The target is a CdiI immunity protein domain-containing protein from Streptomyces.

Target sequence: MNKQLETFIQTYLNLEQAYDTSGYLRPTLMAFDESYVQQVREGLSQVLAERSLSVEDYERLSDIEFPENESLYDYLQSMYAYLFEDRPAQPAPPE

Starting nanobody, numbered sequentially along the chain: DVQLQASGGGSVQAGGSLRLSCVASQNISDFIVTGWYRQVPGSQRERVALILRDYIHYAGSVEGRFTISRDNAKNSIYLQMNNLKPEDSAVYYCRADGPVAYWGQGTQVTVSS

All structures and binding effects described here are predicted by computation, and none is measured at the bench.

The first candidate is Leu52Ile, in the binder's CDR2, where leucine rests against the target's Pro27 and Thr28. Predicted affinity rises sharply, and this becomes the incumbent. Ile52 keeps the Thr28 contact, while the binder's Tyr55 picks up Pro27 and its His57 hydrogen-bonds to the target's Ser22. Branching closer to the backbone may seat the whole loop better.

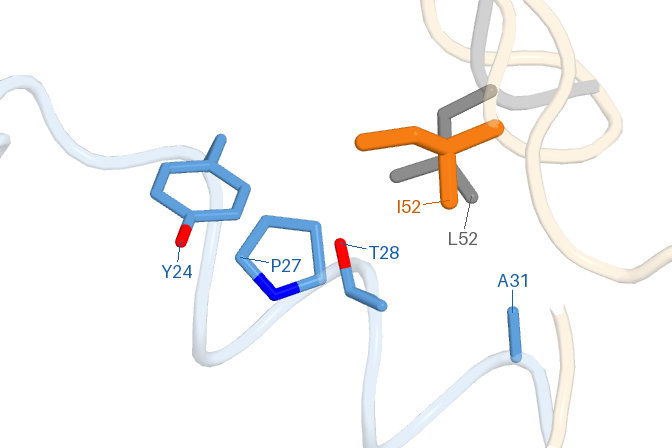
Leu52Ile, with the old side chain gray, the new one orange, and the target's Tyr24, Pro27, Thr28 and Ala31 blue. Throughout, dashed lines are the polar contacts of just the one model drawn; the text counts only contacts that most of the models share.

Arg53Ser/Arg95Trp replaces arginines in CDR2 and CDR3 that hydrogen-bond to the target backbone, at Ala31 and Thr11 respectively. Predicted affinity falls steeply, so the incumbent stays. Ser53 only grazes Ala31, and Trp95 lies against the target's Thr11 and Tyr12. Both hydrogen bonds are gone, and either edit could be responsible.

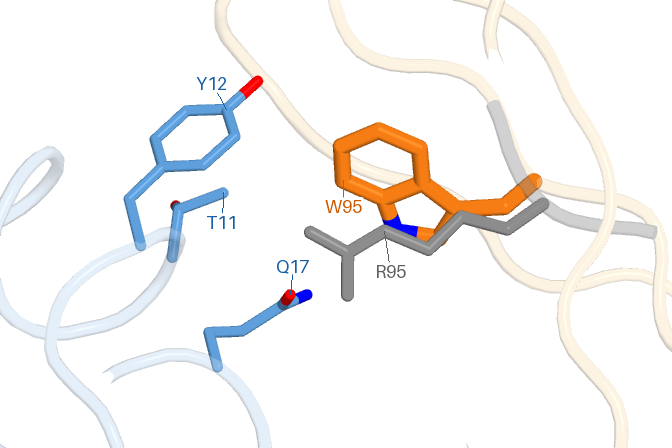
Arg95Trp beside the target's Thr11, Tyr12 and Gln17.

Ile32Pro/Tyr55Leu changes a CDR1 residue touching the target's Ala31 and Phe32, and a CDR2 residue touching its Pro27. The pair raises predicted affinity and joins the incumbent. Pro32 keeps the same partners, while Leu55 just brushes Pro27. The binder's Val33 gains the target's Phe32 and its Gln44 reaches Leu15 and Glu16, although CDR3 loses its hydrogen bonds to Thr11. Proline may stiffen CDR1 usefully, but the two edits cannot be separated.

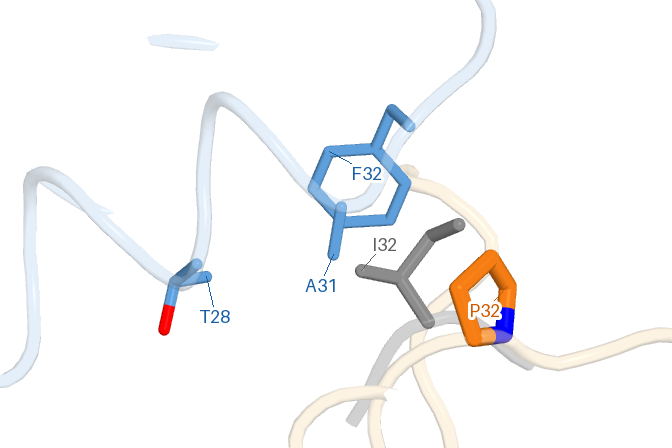
Ile32Pro near the target's Thr28, Ala31 and Phe32.

Val100Pro alters a CDR3 residue that now scarcely reaches the target's Thr7. Predicted affinity holds level, and the edit is not kept. Pro100 has no lasting contact, so there was probably little to lose here.

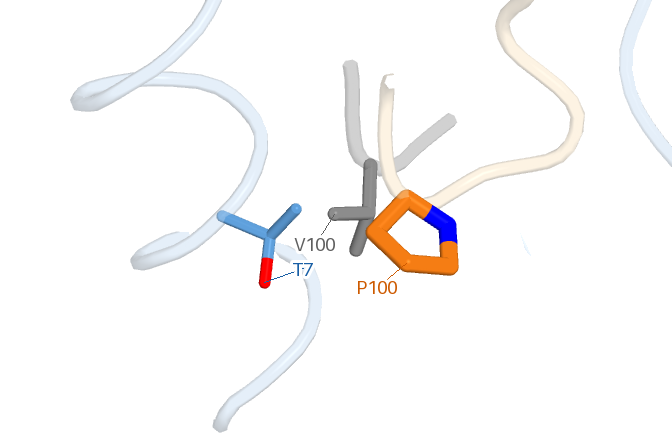
Val100Pro and the target's Thr7.

In Asp97Gln, the outgoing CDR3 aspartate hydrogen-bonds to the target's Tyr12 and sits against its Phe32. There is a large fall in predicted affinity, and the incumbent stands. Gln97 touches Tyr12 without that bond, and the binder's Val33 loses Phe32. New hydrogen bonds from the binder's Arg95 and Gly98 do not compensate, suggesting that a short, charged acceptor suits this spot.

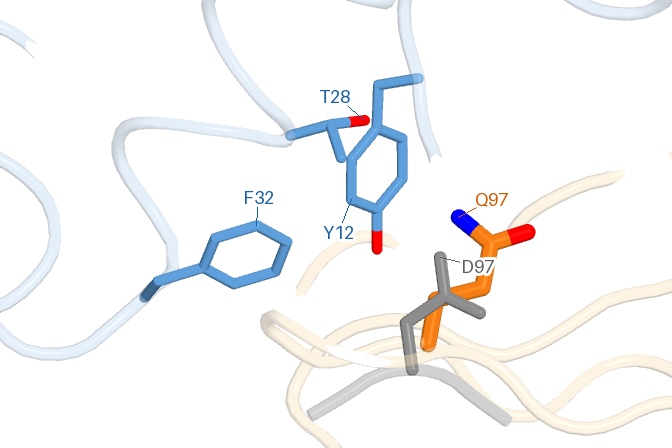
Asp97Gln among the target's Tyr12, Thr28 and Phe32.

Arg95Ser/Gly98Gln edits two CDR3 residues in light contact with the target, the arginine with Thr11, Tyr12 and Gln17, the glycine with Phe32. Predicted affinity falls, and both are discarded. Ser95 is out of steady contact, and Gln98 gets no firmer hold on Phe32. In the framework, Tyr37 loses its hydrogen bond to the target's Gln17 and Arg45 its packing against Glu16, so the damage may be indirect.

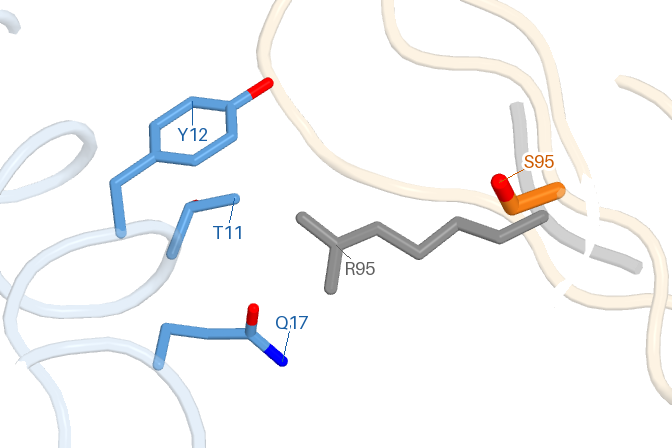
Arg95Ser with the target's Thr11, Tyr12 and Gln17.

Gly98Val, on its own, adds a side chain where glycine skims the target's Phe32. With predicted affinity about unchanged, the incumbent remains. Val98 also only skims the ring. The bond from the binder's Tyr37 to the target's Gln17 disappears again, so that loss alone is unlikely to explain the previous candidate.

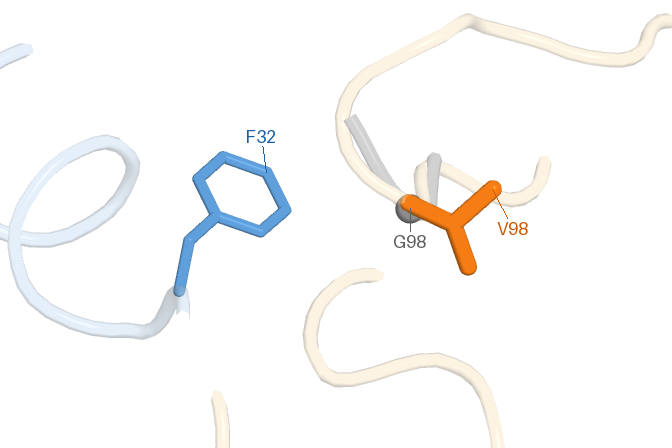
Gly98Val next to the target's Phe32.

Arg95Phe changes only the arginine that lies loosely by the target's Thr11, Tyr12 and Gln17. Predicted affinity falls a long way, and the edit is rejected. Phe95 packs against Tyr12, but the binder's Arg45 loses its salt bridge to the target's Glu16. Arg95 appears to matter more than its contacts imply, perhaps by supplying positive charge near this acidic loop.

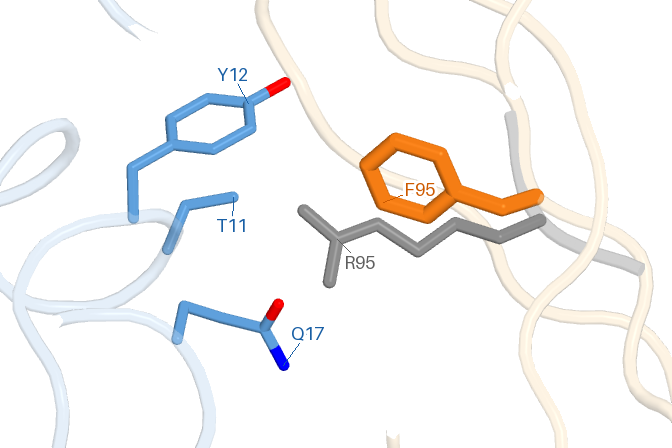
Arg95Phe facing the target's Thr11, Tyr12 and Gln17.

Leu55Val shortens a CDR2 side chain that only brushes the target's Pro27. It makes no real difference to predicted affinity, and leucine stays. Val55 has no persistent partner, which suggests that the light contact contributes little.

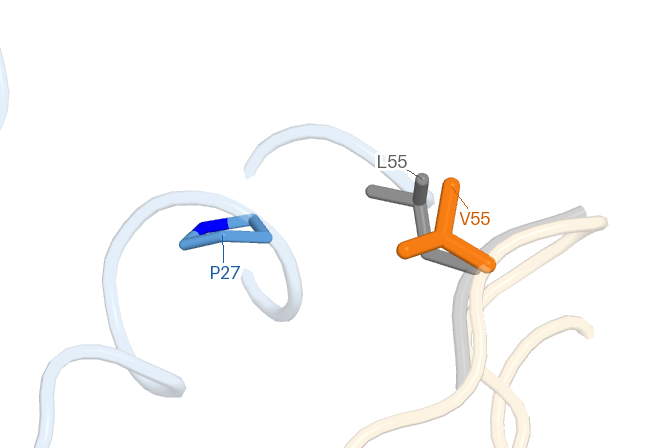
Leu55Val near the target's Pro27.

The next candidate is Val33Ile/Arg53Lys. The CDR1 valine lies against the target's Thr28 and Phe32, and the arginine hydrogen-bonds to the backbone of its Ala31. Predicted affinity falls, leaving the incumbent in place. Ile33 keeps valine's partners, and Lys53 touches Ala31 without the bond. That loss or crowding by the larger isoleucine could be the cause.

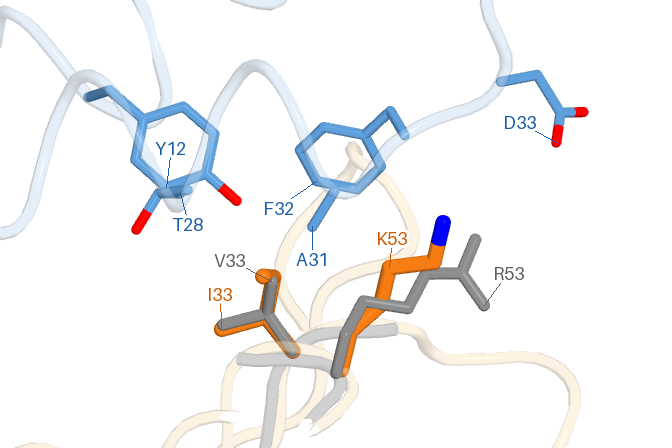
Val33Ile/Arg53Lys with the target's Tyr12, Thr28, Ala31, Phe32 and Asp33.

His57Leu/Gly98Asn replaces a CDR2 histidine that hydrogen-bonds to the target's Ser22 and packs against Ser22 and Tyr24, along with the glycine near its Phe32. Predicted affinity rises, making this the incumbent. Leu57 keeps only Tyr24, and Asn98 remains at the margin of Phe32. The binder's Leu55 settles onto the target's Pro27, and the Pro99 backbone gains a hydrogen bond to its Tyr12. Better packing in CDR2 or a shift in CDR3 could account for the gain.

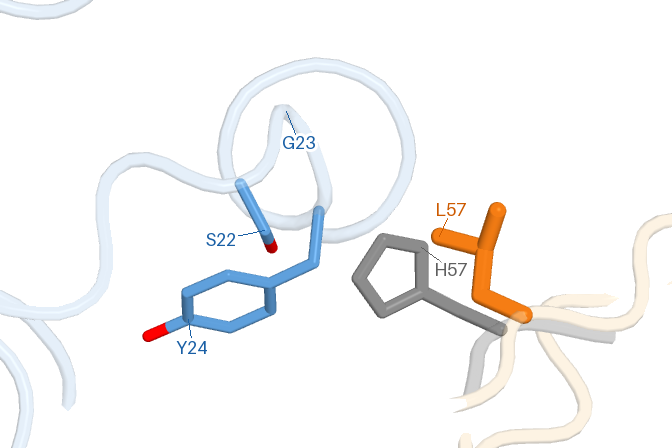
His57Leu beside the target's Ser22, Gly23 and Tyr24.

Leu50Ser puts a small polar residue where CDR2 leans on the target's Tyr24. Predicted affinity is much the same, and the edit is not adopted. Ser50 loses the contact, while the framework's Arg47 trades a hydrogen bond to the target's Ser22 for one to Gln17. Such rearrangement may cushion the loss.

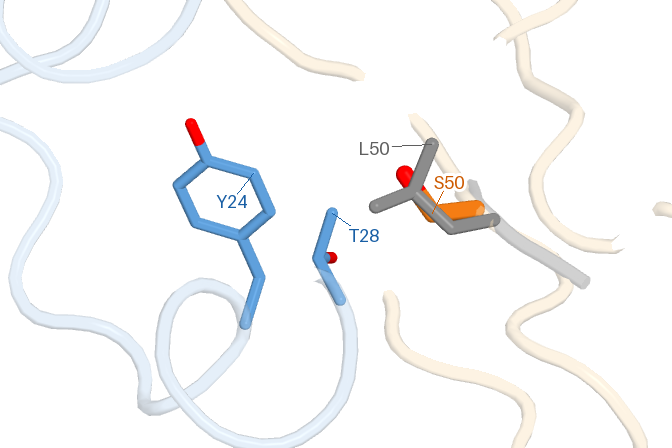
Leu50Ser near the target's Tyr24 and Thr28.

Arg53Ile/Pro99Phe changes the arginine bonded to the target's Ala31 and a CDR3 proline that touches its Phe32 and Tyr36. Predicted affinity neither rises nor falls appreciably, so the incumbent holds. Ile53 keeps only packing on Ala31. Phe99 retains proline's contacts, including the backbone bond to the target's Tyr12, and extends to Gln4, Thr7, Phe8 and Val40. A gain at one site may offset a loss at the other, or neither may matter much.

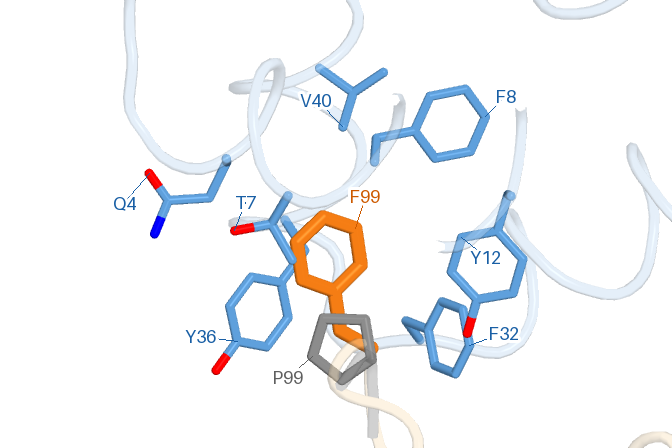
Pro99Phe among the target's Gln4, Thr7, Phe8, Tyr12, Phe32, Tyr36 and Val40.

Ile52Leu/Arg95Gln restores leucine where isoleucine touches the target's Pro27 and Thr28, and removes the charge near its Thr11, Tyr12 and Gln17. A steep fall in predicted affinity rules the pair out. Leu52 has the same partners and Gln95 just reaches Tyr12, while the binder's Tyr37 and Arg45 lose hydrogen bonds to the target's Gln17 and Glu16. Earlier single edits at both positions suggest that each could contribute.

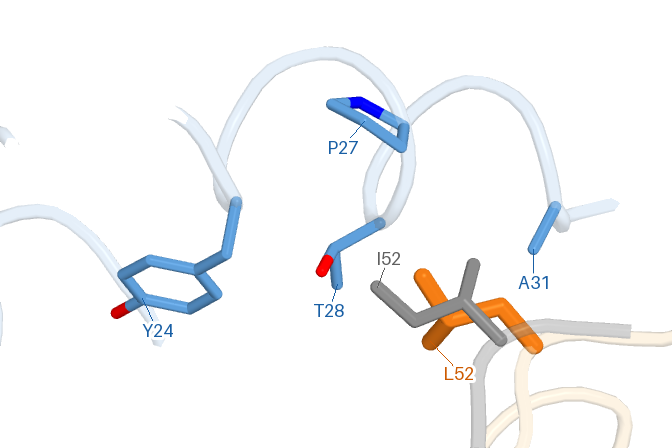
Ile52Leu with the target's Tyr24, Pro27, Thr28 and Ala31.

Ile52Met/Pro99Trp replaces the isoleucine on the target's Pro27 and Thr28 and the proline on its Phe32 and Tyr36. Predicted affinity falls, and neither edit is kept. Met52 preserves the contacts. Trp99 hydrogen-bonds to the target's Gln4 and spreads across Phe8, Leu29, Val40 and their neighbors, but the backbone bond to Tyr12 is lost. The ring may be too bulky, or methionine too flexible.

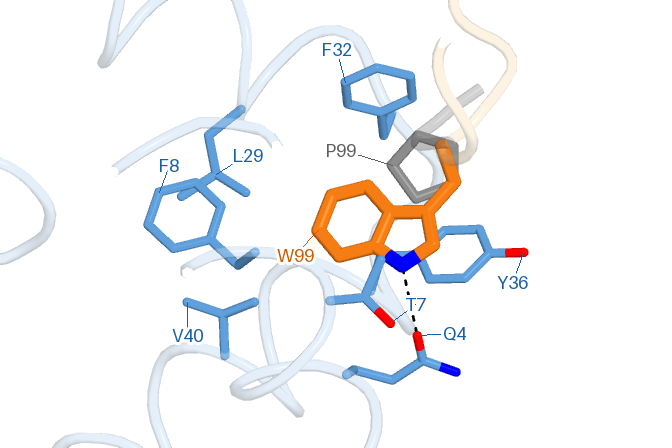
Pro99Trp among the target's Gln4, Thr7, Phe8, Leu29, Phe32, Tyr36 and Val40.

Leu50Ile/Leu57Gly changes two CDR2 leucines that rest on the target's Tyr24. The incumbent stays, as predicted affinity hardly moves. Ile50 still packs there, Gly57 nearly loses touch, and the binder's Ile52 now reaches the ring. Neighbors seem able to share the job of covering Tyr24.

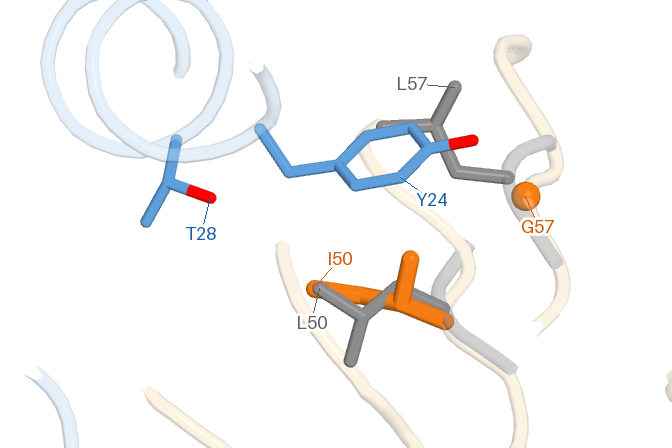
Leu50Ile/Leu57Gly by the target's Tyr24 and Thr28.

Asp97Tyr replaces the aspartate that hydrogen-bonds to the target's Tyr12 and touches its Phe32. Predicted affinity falls, and aspartate is retained. Tyr97 packs against the target's Thr11, Tyr12 and Phe32, and the binder's Arg95 gains a salt bridge to Glu16. As with glutamine, however, the hydrogen bond from position 97 to Tyr12 is missing, which may explain both results.

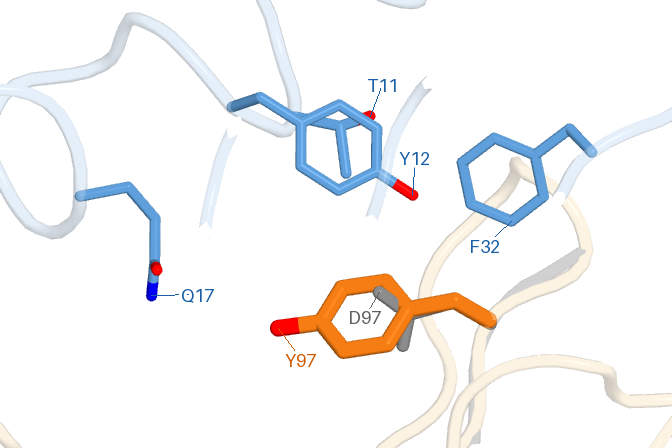
Asp97Tyr against the target's Thr11, Tyr12, Gln17 and Phe32.

The best design carries Ile32Pro/Leu52Ile/Tyr55Leu/His57Leu/Gly98Asn. Its predicted affinity is far above that of the start, and its interface is modelled with confidence.

Final sequence: DVQLQASGGGSVQAGGSLRLSCVASQNISDFPVTGWYRQVPGSQRERVALIIRDLILYAGSVEGRFTISRDNAKNSIYLQMNNLKPEDSAVYYCRADNPVAYWGQGTQVTVSS

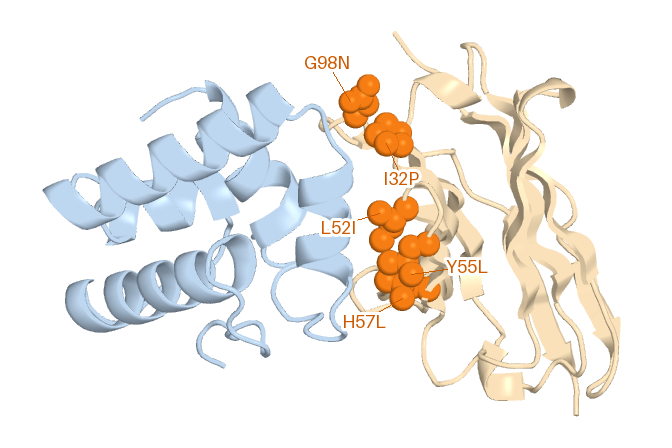
The final complex, with the target pale blue, the binder pale orange and the side chains that differ from the start as orange spheres.

Against this target, the predictions favor compact nonpolar side chains over the helical surface formed by Tyr24, Pro27, Thr28, Ala31 and Phe32. The binder's Ile52 has the clearest support, with Pro32 and Val33 alongside, while positions 50, 55 and 57 tolerate smaller residues. The target's polar loop is met by the framework, with Arg45 on Glu16, Arg47 on Asp20 and Tyr37 on Gln17, though none of these is tested by an edit.

In CDR3, the predictions favor Asp97 as a hydrogen-bond partner for the target's Tyr12, and Arg95 despite its light contacts. The binder's Arg53 and Pro99 are reasonable to keep, though neither is edited alone, and positions 98 and 100 appear permissive. The edits to avoid are those that remove the charge at 95 or 97, return to leucine at 52, or add aromatic bulk just to touch more of the target.